Scientist: Which surface of the target does this binder cover?

Colleague: A largely hydrophobic helical stretch near the N-terminus of Halobacillus heat shock protein Hsp20, plus an adjoining loop and strands. The structures are computed, and every change in binding is a prediction rather than a measurement.

Scientist: The target sequence is: MSVMSQQDEQFPKLLNDAFHKIVRSMDSYFSQSIKQLGDFLHEHTFPVSLQEINNEVIIQAQLPEADRSQIEVEIIGNHIRIAVQHTEVTEMRSDQHHQYHRQQTRQVMERTVTLPFTISEKDTLAHFENGILTIKTPKRYPNSGYIDIK

The starting minibinder, 68 residues long, is: SDDEEIDGLSPDEMFDFLARRTRRKLRTAARLIRRYLGGEEADRLIRFANAPLQRLYRRSARRLRRAL

Modelled complex:
Amino acid sequence: MSVMSQQDEQFPKLLNDAFHKIVRSMDSYFSQSIKQLGDFLHEHTFPVSLQEINNEVIIQAQLPEADRSQIEVEIIGNHIRIAVQHTEVTEMRSDQHHQYHRQQTRQVMERTVTLPFTISEKDTLAHFENGILTIKTPKRYPNSGYIDIK
Amino acid sequence: SDDEEIDGLSPDEMFDFLARRTRRKLRTAARLIRRYLGGEEADRLIRFANAPLQRLYRRSARRLRRAL
């Protein structure tokens, strides 16, 4: 078998080409779906991340369109509630009266972060800079101790 | 790298590659959901999506083996 037909070499190439198309289609589909999901989530909420570093929990909320005055942080036991007030402004003009009309509607977006320990308000620090809210709180462990046997 | 070599793979290697790549994509989606909605929702996504994909890959592998 010193000479192979052209058809024998085309089948492996066709299979490989089909596989490449499948991989590219899968990547394109996921990228588009991830973008659509991200756009939807961004419209209705805001991203929050949580890290544990050096016996601290660090929570970061990305709020690039908010002012510090629009943000509330509340500690409730082992929960941290982050609330952001969003004011929608609708401008309407009356050319007949040369007036501007503004209408405000307040909406609140919120996230609640739950930790596996009761949070110390006294030892919790919050900072808002460059559109990022950073909350740092020390990790706490349940109290423990030996009990007398009577 | 982003561009793994995918030339010359056997059918079994092709399915393994797709399974691995799909899990990577799901982890990317789960990270996004974790950031915006929380860890419980991200875990729910992984559990919900993983079973149908495993079934699909097993069925595809079975069909391919029968054809050979």
């Amino acid at each position: 078998m010193s000479v192979m037909s052209q058809q024998d070499e085309q089948f492996p190439k066709l299979l490989n080409d089909a596989f490449h198309k499948i991989v590219r289609s899968m990547d394109s589909y996921f990228s588009q779906s991830i973008k659509q999901l991200g756009d939807f989530l961004h419209e209705h909420t805001f991203p929050v991340s949580l890290q544990e570093i050096n016996n601290e929990v660090i929570i970061q909320a990305q709020l690039p369109e908010a002012d510090r005055s629009q943000i509330e942080v509340e500690i409730i036991g082992n929960h941290i509630r982050i609330a952001v007030q969003h004011t929608e402004v609708t401008e309407m003009r009356s050319d007949q009266h040369h007036q501007y009309h503004r209408q405000q509607t307040r909406q609140v977006m919120e996230r609640t972060v739950t930790l596996p320990f009761t949070i110390s308000e006294k030892d919790t620090l919050a900072h808002f800079e460059n559109g990022i809210l950073t909350i740092k709180t020390p990790k706490r462990y349940p109290n423990s101790g030996y009990i007398d046997i009577k | 790298s982003d561009d793994e070599e995918i030339d010359g793979l056997s059918p079994d290697e092709m399915f393994d590659f797709l399974a691995r790549r799909t899990r990577r994509k799901l982890r990317t989606a789960a990270r996004l959901i974790r950031r915006y909605l929380g860890g419980e929702e991200a875990d729910r996504l992984i559990r919900f999506a993983n079973a149908p994909l495993q079934r699909l890959y097993r069925r595809s592998a079975r069909r391919l083996r029968r054809a050979l």

Each step modifies the incumbent, the best design so far. In the binder's first helix, Met14 touches target Leu15 and Phe19, Leu18 touches target Phe19, Ile22 and Met26, and Arg21 meets target Met26 and forms a salt bridge with Asp27. What's M14L+L18V+R21I likely to do to binding?

Colleague: Likely diminish it greatly, and no reliable bound arrangement emerges. Isoleucine cannot keep the salt bridge and valine has less reach than leucine, but the blame can't be divided among the replacements.

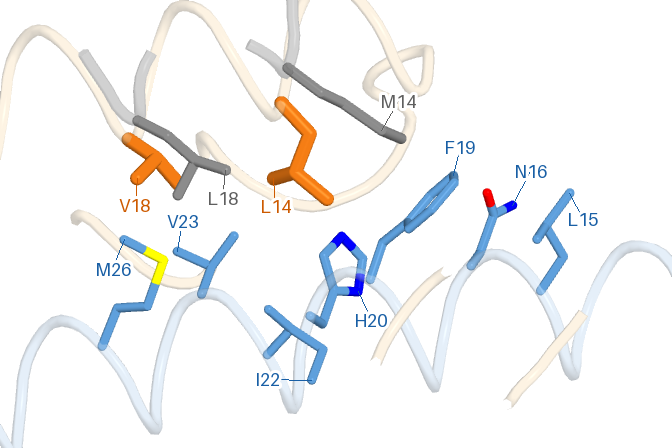
L18V and M14L near target Leu15, Phe19, Ile22 and Met26, with old side chains gray, new ones orange and target residues blue. Only one of the repeated predictions is pictured each time, with dashes for its possible hydrogen bonds; the text follows the consensus of the predictions, so the two can differ.

Scientist: Binder Arg34, late in that helix, only grazes target Val48 and Arg111. Is binding preserved in the R34W variant?

Colleague: No, predicted binding is reduced, and the binder's placement becomes uncertain. Such marginal contacts don't explain the loss.

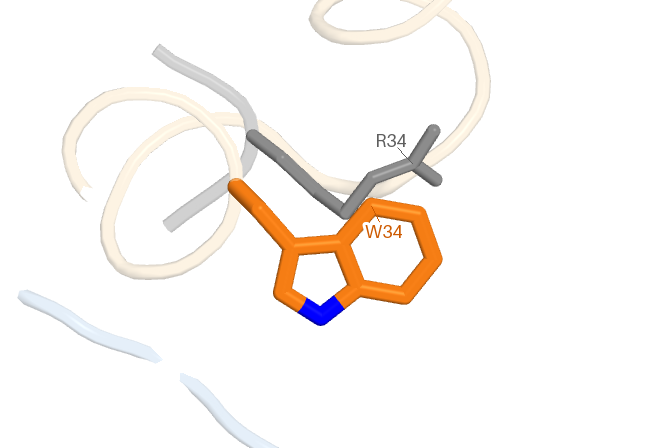
R34W, with no target residue close enough to be drawn.

Scientist: Binder Leu32 rests against target Leu37 and Leu41. Would L32D tighten or loosen the grip?

Colleague: Loosen it, by prediction, leaving no dependable pose. Aspartate probably pays a penalty for bringing its charge out of water and against two leucines.

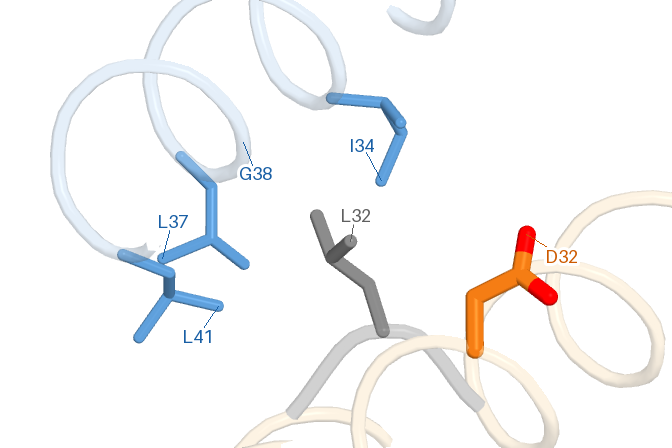
L32D beside target Ile34, Leu37, Gly38 and Leu41.

Scientist: Binder Tyr36 ends the first helix against target Leu41, His42, Thr45, Phe46 and Pro47, its backbone hydrogen-bonded to target Arg111. L18F+R34K+Y36D replaces it along with the packed Leu18 and peripheral Arg34. Does the binder attach better afterward?

Colleague: No, it's expected to attach far less well, and its position is unresolved. Trading a well-surrounded aromatic ring for a small charged group is a plausible cause, though the other replacements may contribute.

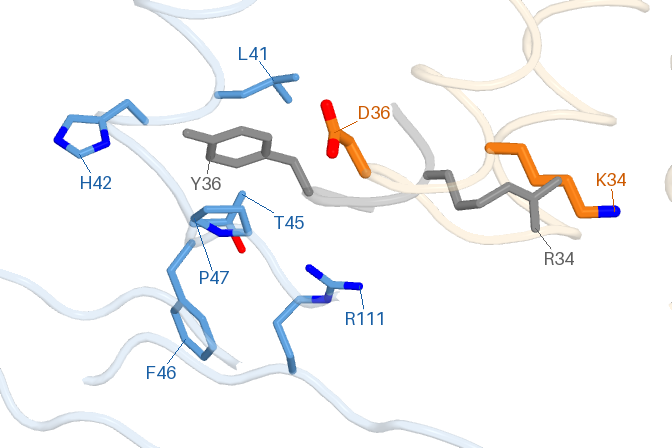
Y36D and R34K overlaid on the earlier pose, near target Leu41, Phe46, Pro47 and Arg111.

Scientist: Ile6, in the binder's opening loop, contacts target Phe19, His20 and Val23. Binder Arg35 leans on target Pro47 and hydrogen-bonds through its backbone to Val48 and Arg111. Does I6V+R35L+Y36K, which also replaces that tyrosine, bring stronger binding than the incumbent's?

Colleague: No, computed binding weakens sharply, with no trustworthy complex. Lysine may be another poor substitute for the ring, but this step doesn't isolate it.

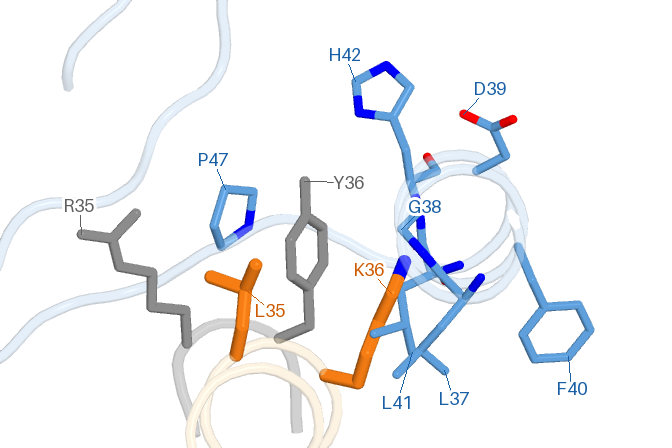
Y36K and R35L overlaid on the earlier pose, near target Leu41, His42 and Pro47.

Scientist: Binder Phe17, in the first helix, shares target Phe19 and Val23 with Ile6, while binder Arg21 pairs with target Asp27. What's I6V+F17R+R21Y likely to do?

Colleague: Likely diminish binding. The new contacts can't be read with confidence, but I suspect a combined cost from thinner hydrophobic cover and the missing salt bridge.

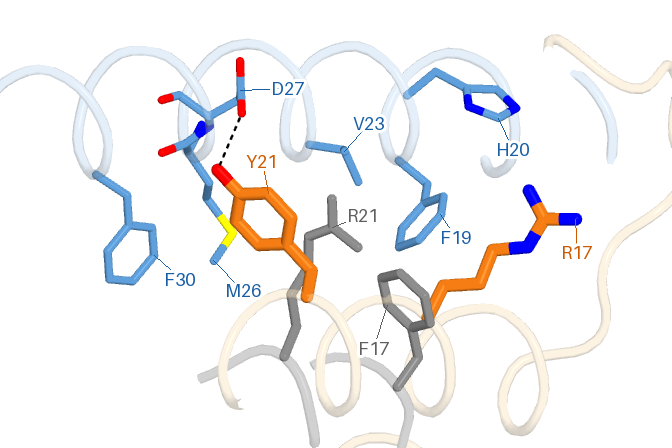
R21Y and F17R near target Phe19, Val23, Met26 and Asp27.

Scientist: I6V alone trims the loop residue lying on target Phe19, His20 and Val23. Is binding preserved?

Colleague: No, it's predicted to fall, and the pose is doubtful. Valine is just one carbon smaller, which suggests this patch needs isoleucine's reach. It may also have contributed to both earlier losses that included it.

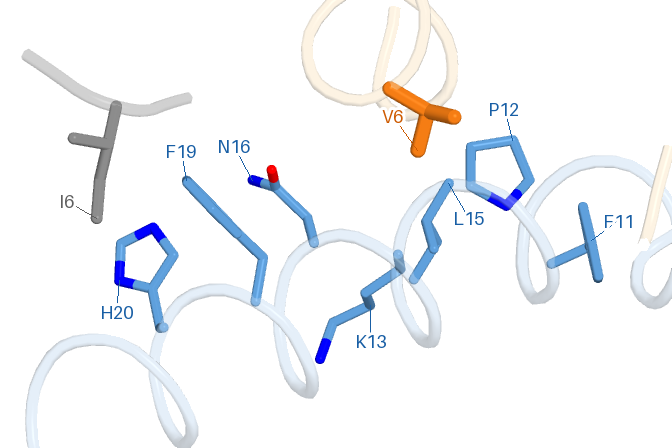
I6V overlaid on the earlier pose, near target Asn16, Phe19 and His20.

Scientist: Would M14V alone, at the binder's contact with target Leu15 and Phe19, tighten or loosen the grip?

Colleague: Loosen it greatly in the prediction, with no settled placement. Methionine's long, flexible chain probably fits between those residues in a way that short, branched valine cannot. Valine also suits helices less well.

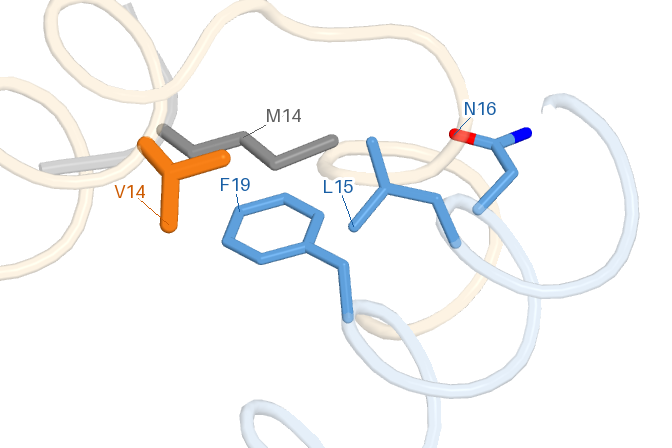
M14V overlaid on the earlier pose, near target Leu15, Asn16 and Phe19.

Scientist: Pro11 and Thr28, in the binder's first helix, have no consistent target contact, while Arg35 sits on target Pro47. After P11V+T28I+R35L, does the binder attach better?

Colleague: Yes, it's predicted to attach better, and this becomes the incumbent. Val11 brushes target Leu15, Ile28 packs against target Phe30, and Leu35 meets target Pro47 and Ser49 while keeping the backbone hydrogen bonds. Binder Lys25 and Leu32 gain target Met26 and Ile34 respectively, though binder Ile33 loses target Leu37. Added hydrophobic packing probably helps, but no single replacement can claim the gain.

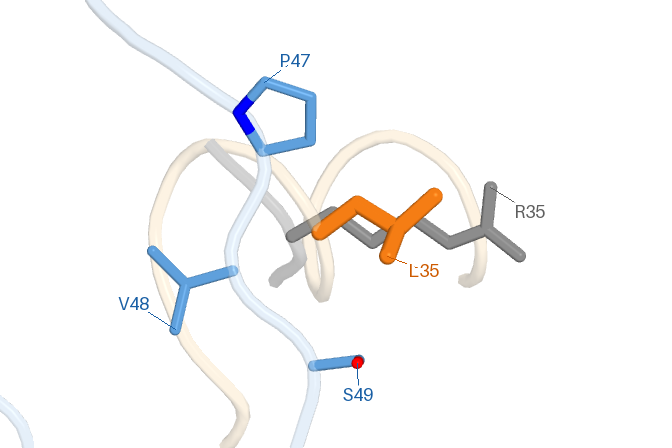
R35L beside target Pro47, Val48 and Ser49.

Scientist: Binder Phe17 now covers target Phe19 and Val23, Leu18 covers target Phe19 and Met26, and Leu35 covers target Pro47 and Ser49. Does F17Y+L18A+L35R bring stronger binding than the new incumbent's?

Colleague: No, modelled binding weakens. Tyr17 keeps target Val23 but loses Phe19, Ala18 only skims both, and Arg35 retains just its backbone hydrogen bonds. The binder's opening loop also loses contacts with target Phe19, His20 and Val23. Poorer packing around Phe19 may outweigh gains elsewhere, such as a hydrogen bond from binder Lys25 to target Ser31.

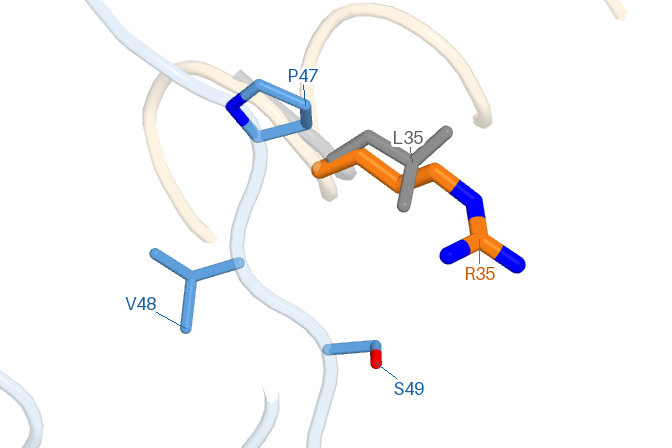
L35R beside target Pro47, Val48 and Ser49.

Scientist: Binder Leu9, in the opening loop, touches target Phe19, as does Met14. The binder's own Leu37, just past the first helix, touches target Leu41. What's L9M+M14K+L37P likely to do?

Colleague: Likely diminish binding severely, with no credible pose. Lysine would bring charge to a hydrophobic patch, and proline could distort the helix exit; either might be responsible.

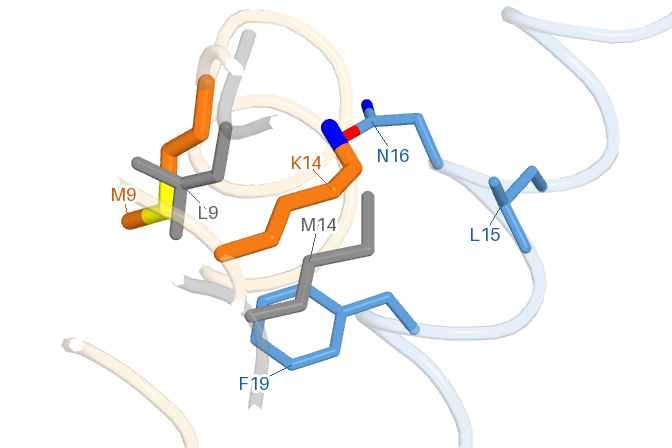
M14K and L9M overlaid on the earlier pose, near target Leu15, Asn16 and Phe19.

Scientist: Binder Lys25 lies along target Met26 and Phe30 and forms a salt bridge with Asp27. Binder Leu35 and Tyr36 both touch target Pro47. Is binding preserved in K25E+L35M+Y36L?

Colleague: No, it's predicted to drop steeply, and the geometry is uncertain. Glutamate probably repels target Asp27, and leucine, although hydrophobic, may not fill the tyrosine's space.

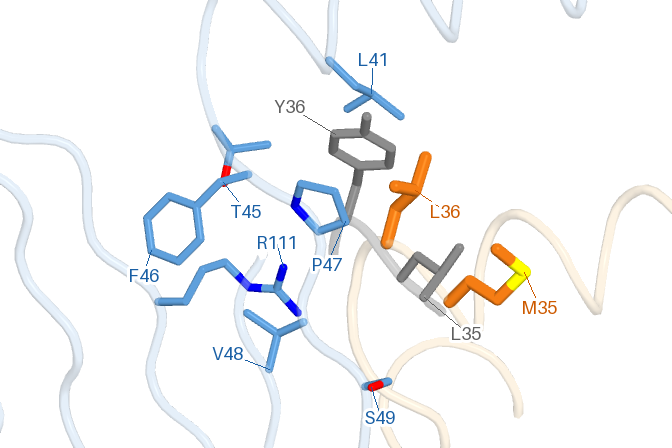
Y36L and L35M overlaid on the earlier pose, near target Leu41, Phe46, Pro47 and Ser49.

Scientist: I6R+V11G+Y36E alters the binder's loop contact with target Phe19, its light touch on Leu15 and its ring beside Phe46. Would that tighten or loosen the grip?

Colleague: The prediction is a much looser grip, without a convincing complex. Charges arrive at two largely hydrophobic patches, and glycine may fray the helix start, so several causes are plausible.

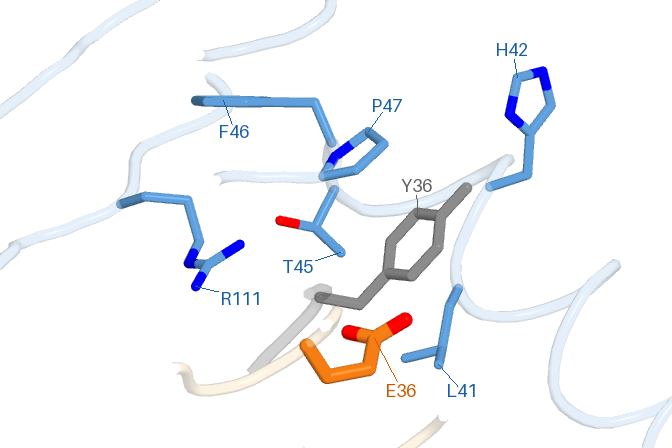
Y36E overlaid on the earlier pose, near target Leu41, His42, Phe46 and Pro47.

Scientist: Ala49, in the binder's second helix, makes no lasting target contact. After A49V, does the binder attach better?

Colleague: Yes, computed binding improves, and A49V joins the incumbent. Val49 reaches target Leu37. Binder Ile33, Leu53 and Leu56 pick up target Leu37, Phe30 and Met26 respectively, while binder Leu68 loses target Phe11. The larger nonpolar side chain may help seat the second helix against the target.

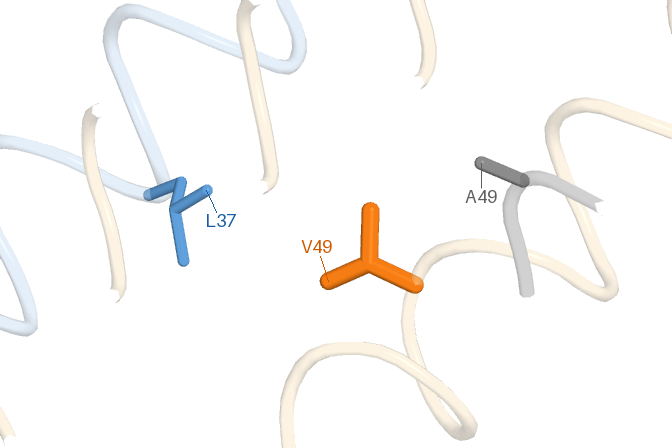
A49V beside target Leu37, with the old binder overlaid on the new pose.

Scientist: Binder Lys25 still pairs with target Asp27, Leu35 now makes only its backbone bonds to target Val48 and Arg111, and Tyr57, in the second helix, has no regular contact. Does K25Y+L35P+Y57H bring stronger binding than the incumbent's?

Colleague: Yes, stronger binding is predicted, and all three carry forward. Tyr25 lies against target Met26 and Phe30 and hydrogen-bonds to Asp27's side chain and backbone, plausibly compensating for the salt bridge. Pro35 rests on target Pro47 and keeps the backbone bonds, while His57 stays off the interface. Binder Leu32 gains target Gly38, and Tyr36 loses target His42. The individual contributions remain unresolved.

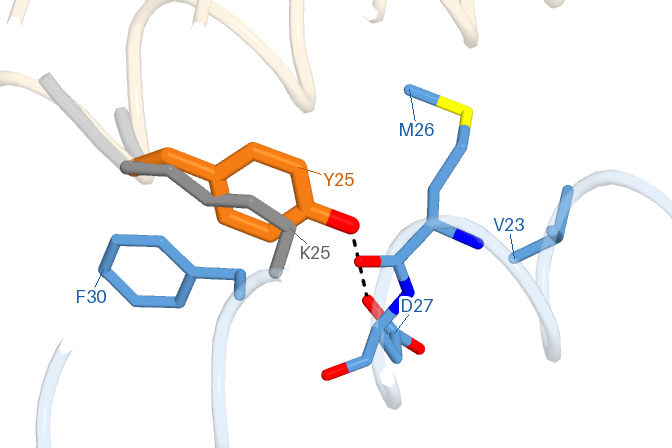
K25Y near target Val23, Met26, Asp27 and Phe30.

Scientist: In this incumbent, Met14 still touches target Leu15 and Phe19, Val49 no longer holds a steady contact, and Ala67, late in the second helix, grazes target Phe11, Leu15 and Ala18. What's M14L+V49Y+A67V likely to do?

Colleague: Likely diminish binding greatly, leaving the pose undetermined. M14L again accompanies a large loss, hinting that shape matters there, but it is never tried alone, and bulky Tyr49 could crowd its surroundings.

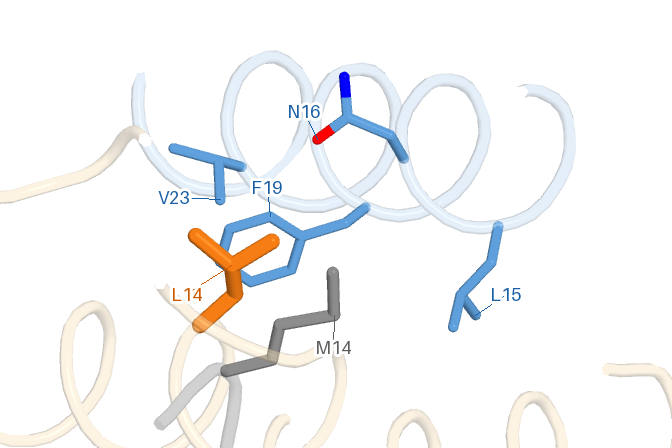
M14L overlaid on the earlier pose, near target Leu15, Phe19 and Val23.

Scientist: Binder Leu32 contacts target Ile34, Leu37, Gly38 and Leu41, Pro35 contacts target Pro47, and the terminal Leu68 contacts target Leu15. Is binding preserved in L32F+P35R+L68A?

Colleague: No, modelled binding is much reduced. Phe32 loses target Ile34, Arg35 keeps the backbone bonds but loses target Pro47, and Ala68 lets go of the target. Lost packing at separate sites probably adds up.

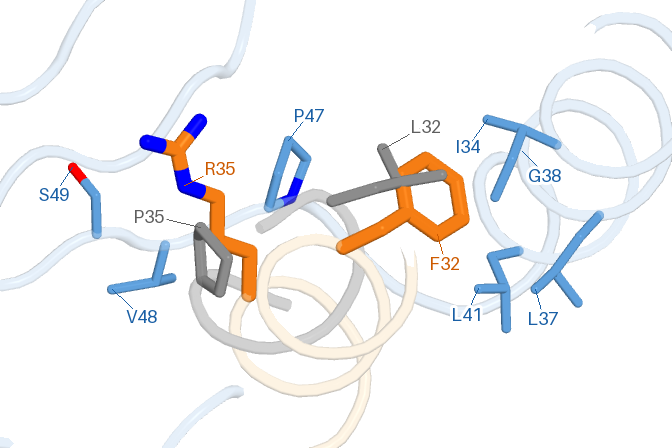
P35R and L32F near target Ile34, Leu37, Leu41 and Pro47.

Scientist: Which design is best overall?

Colleague: The one carrying P11V+K25Y+T28I+R35P+A49V+Y57H. It is predicted to bind far better than the start, with a confidently modelled interface.

Its sequence is: SDDEEIDGLSVDEMFDFLARRTRRYLRIAARLIRPYLGGEEADRLIRFVNAPLQRLHRRSARRLRRAL

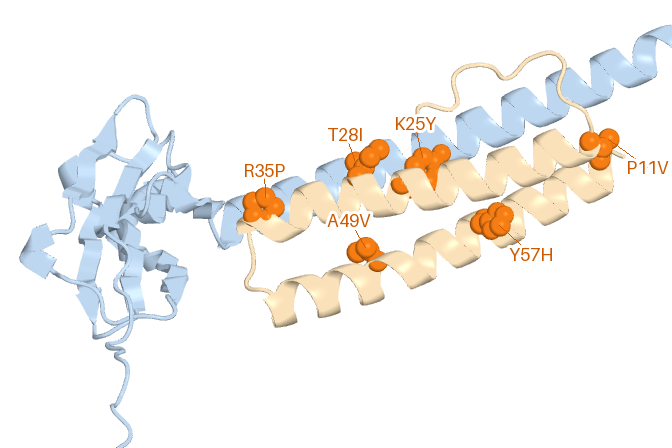
The final complex, with the target pale blue, the binder pale orange and side chains that differ from the start as orange spheres.

Scientist: What does this target want from a binder?

Colleague: The predictions favor continuous hydrophobic cover. Binder Ile6, Leu9, Met14, Phe17 and Leu18 surround target Phe19, and binder Tyr25, Ile28 and Leu53 cover target Phe30. Target Asp27 gets polar partners in binder Arg21 and Tyr25. Further along, binder Leu32 and the ring of Tyr36 meet target Leu41, while position 35 supplies backbone hydrogen bonds, with leucine or proline there in the improved combinations. Valine is favored over alanine at binder position 49, although its direct contact doesn't persist.

The predictions disfavor shortening binder Ile6 or Met14 to valine, placing aspartate at 32, or placing tryptophan at 34. Replacing binder Leu18 or Tyr36, or returning arginine to 35, also looks risky, though that evidence comes only from combined replacements.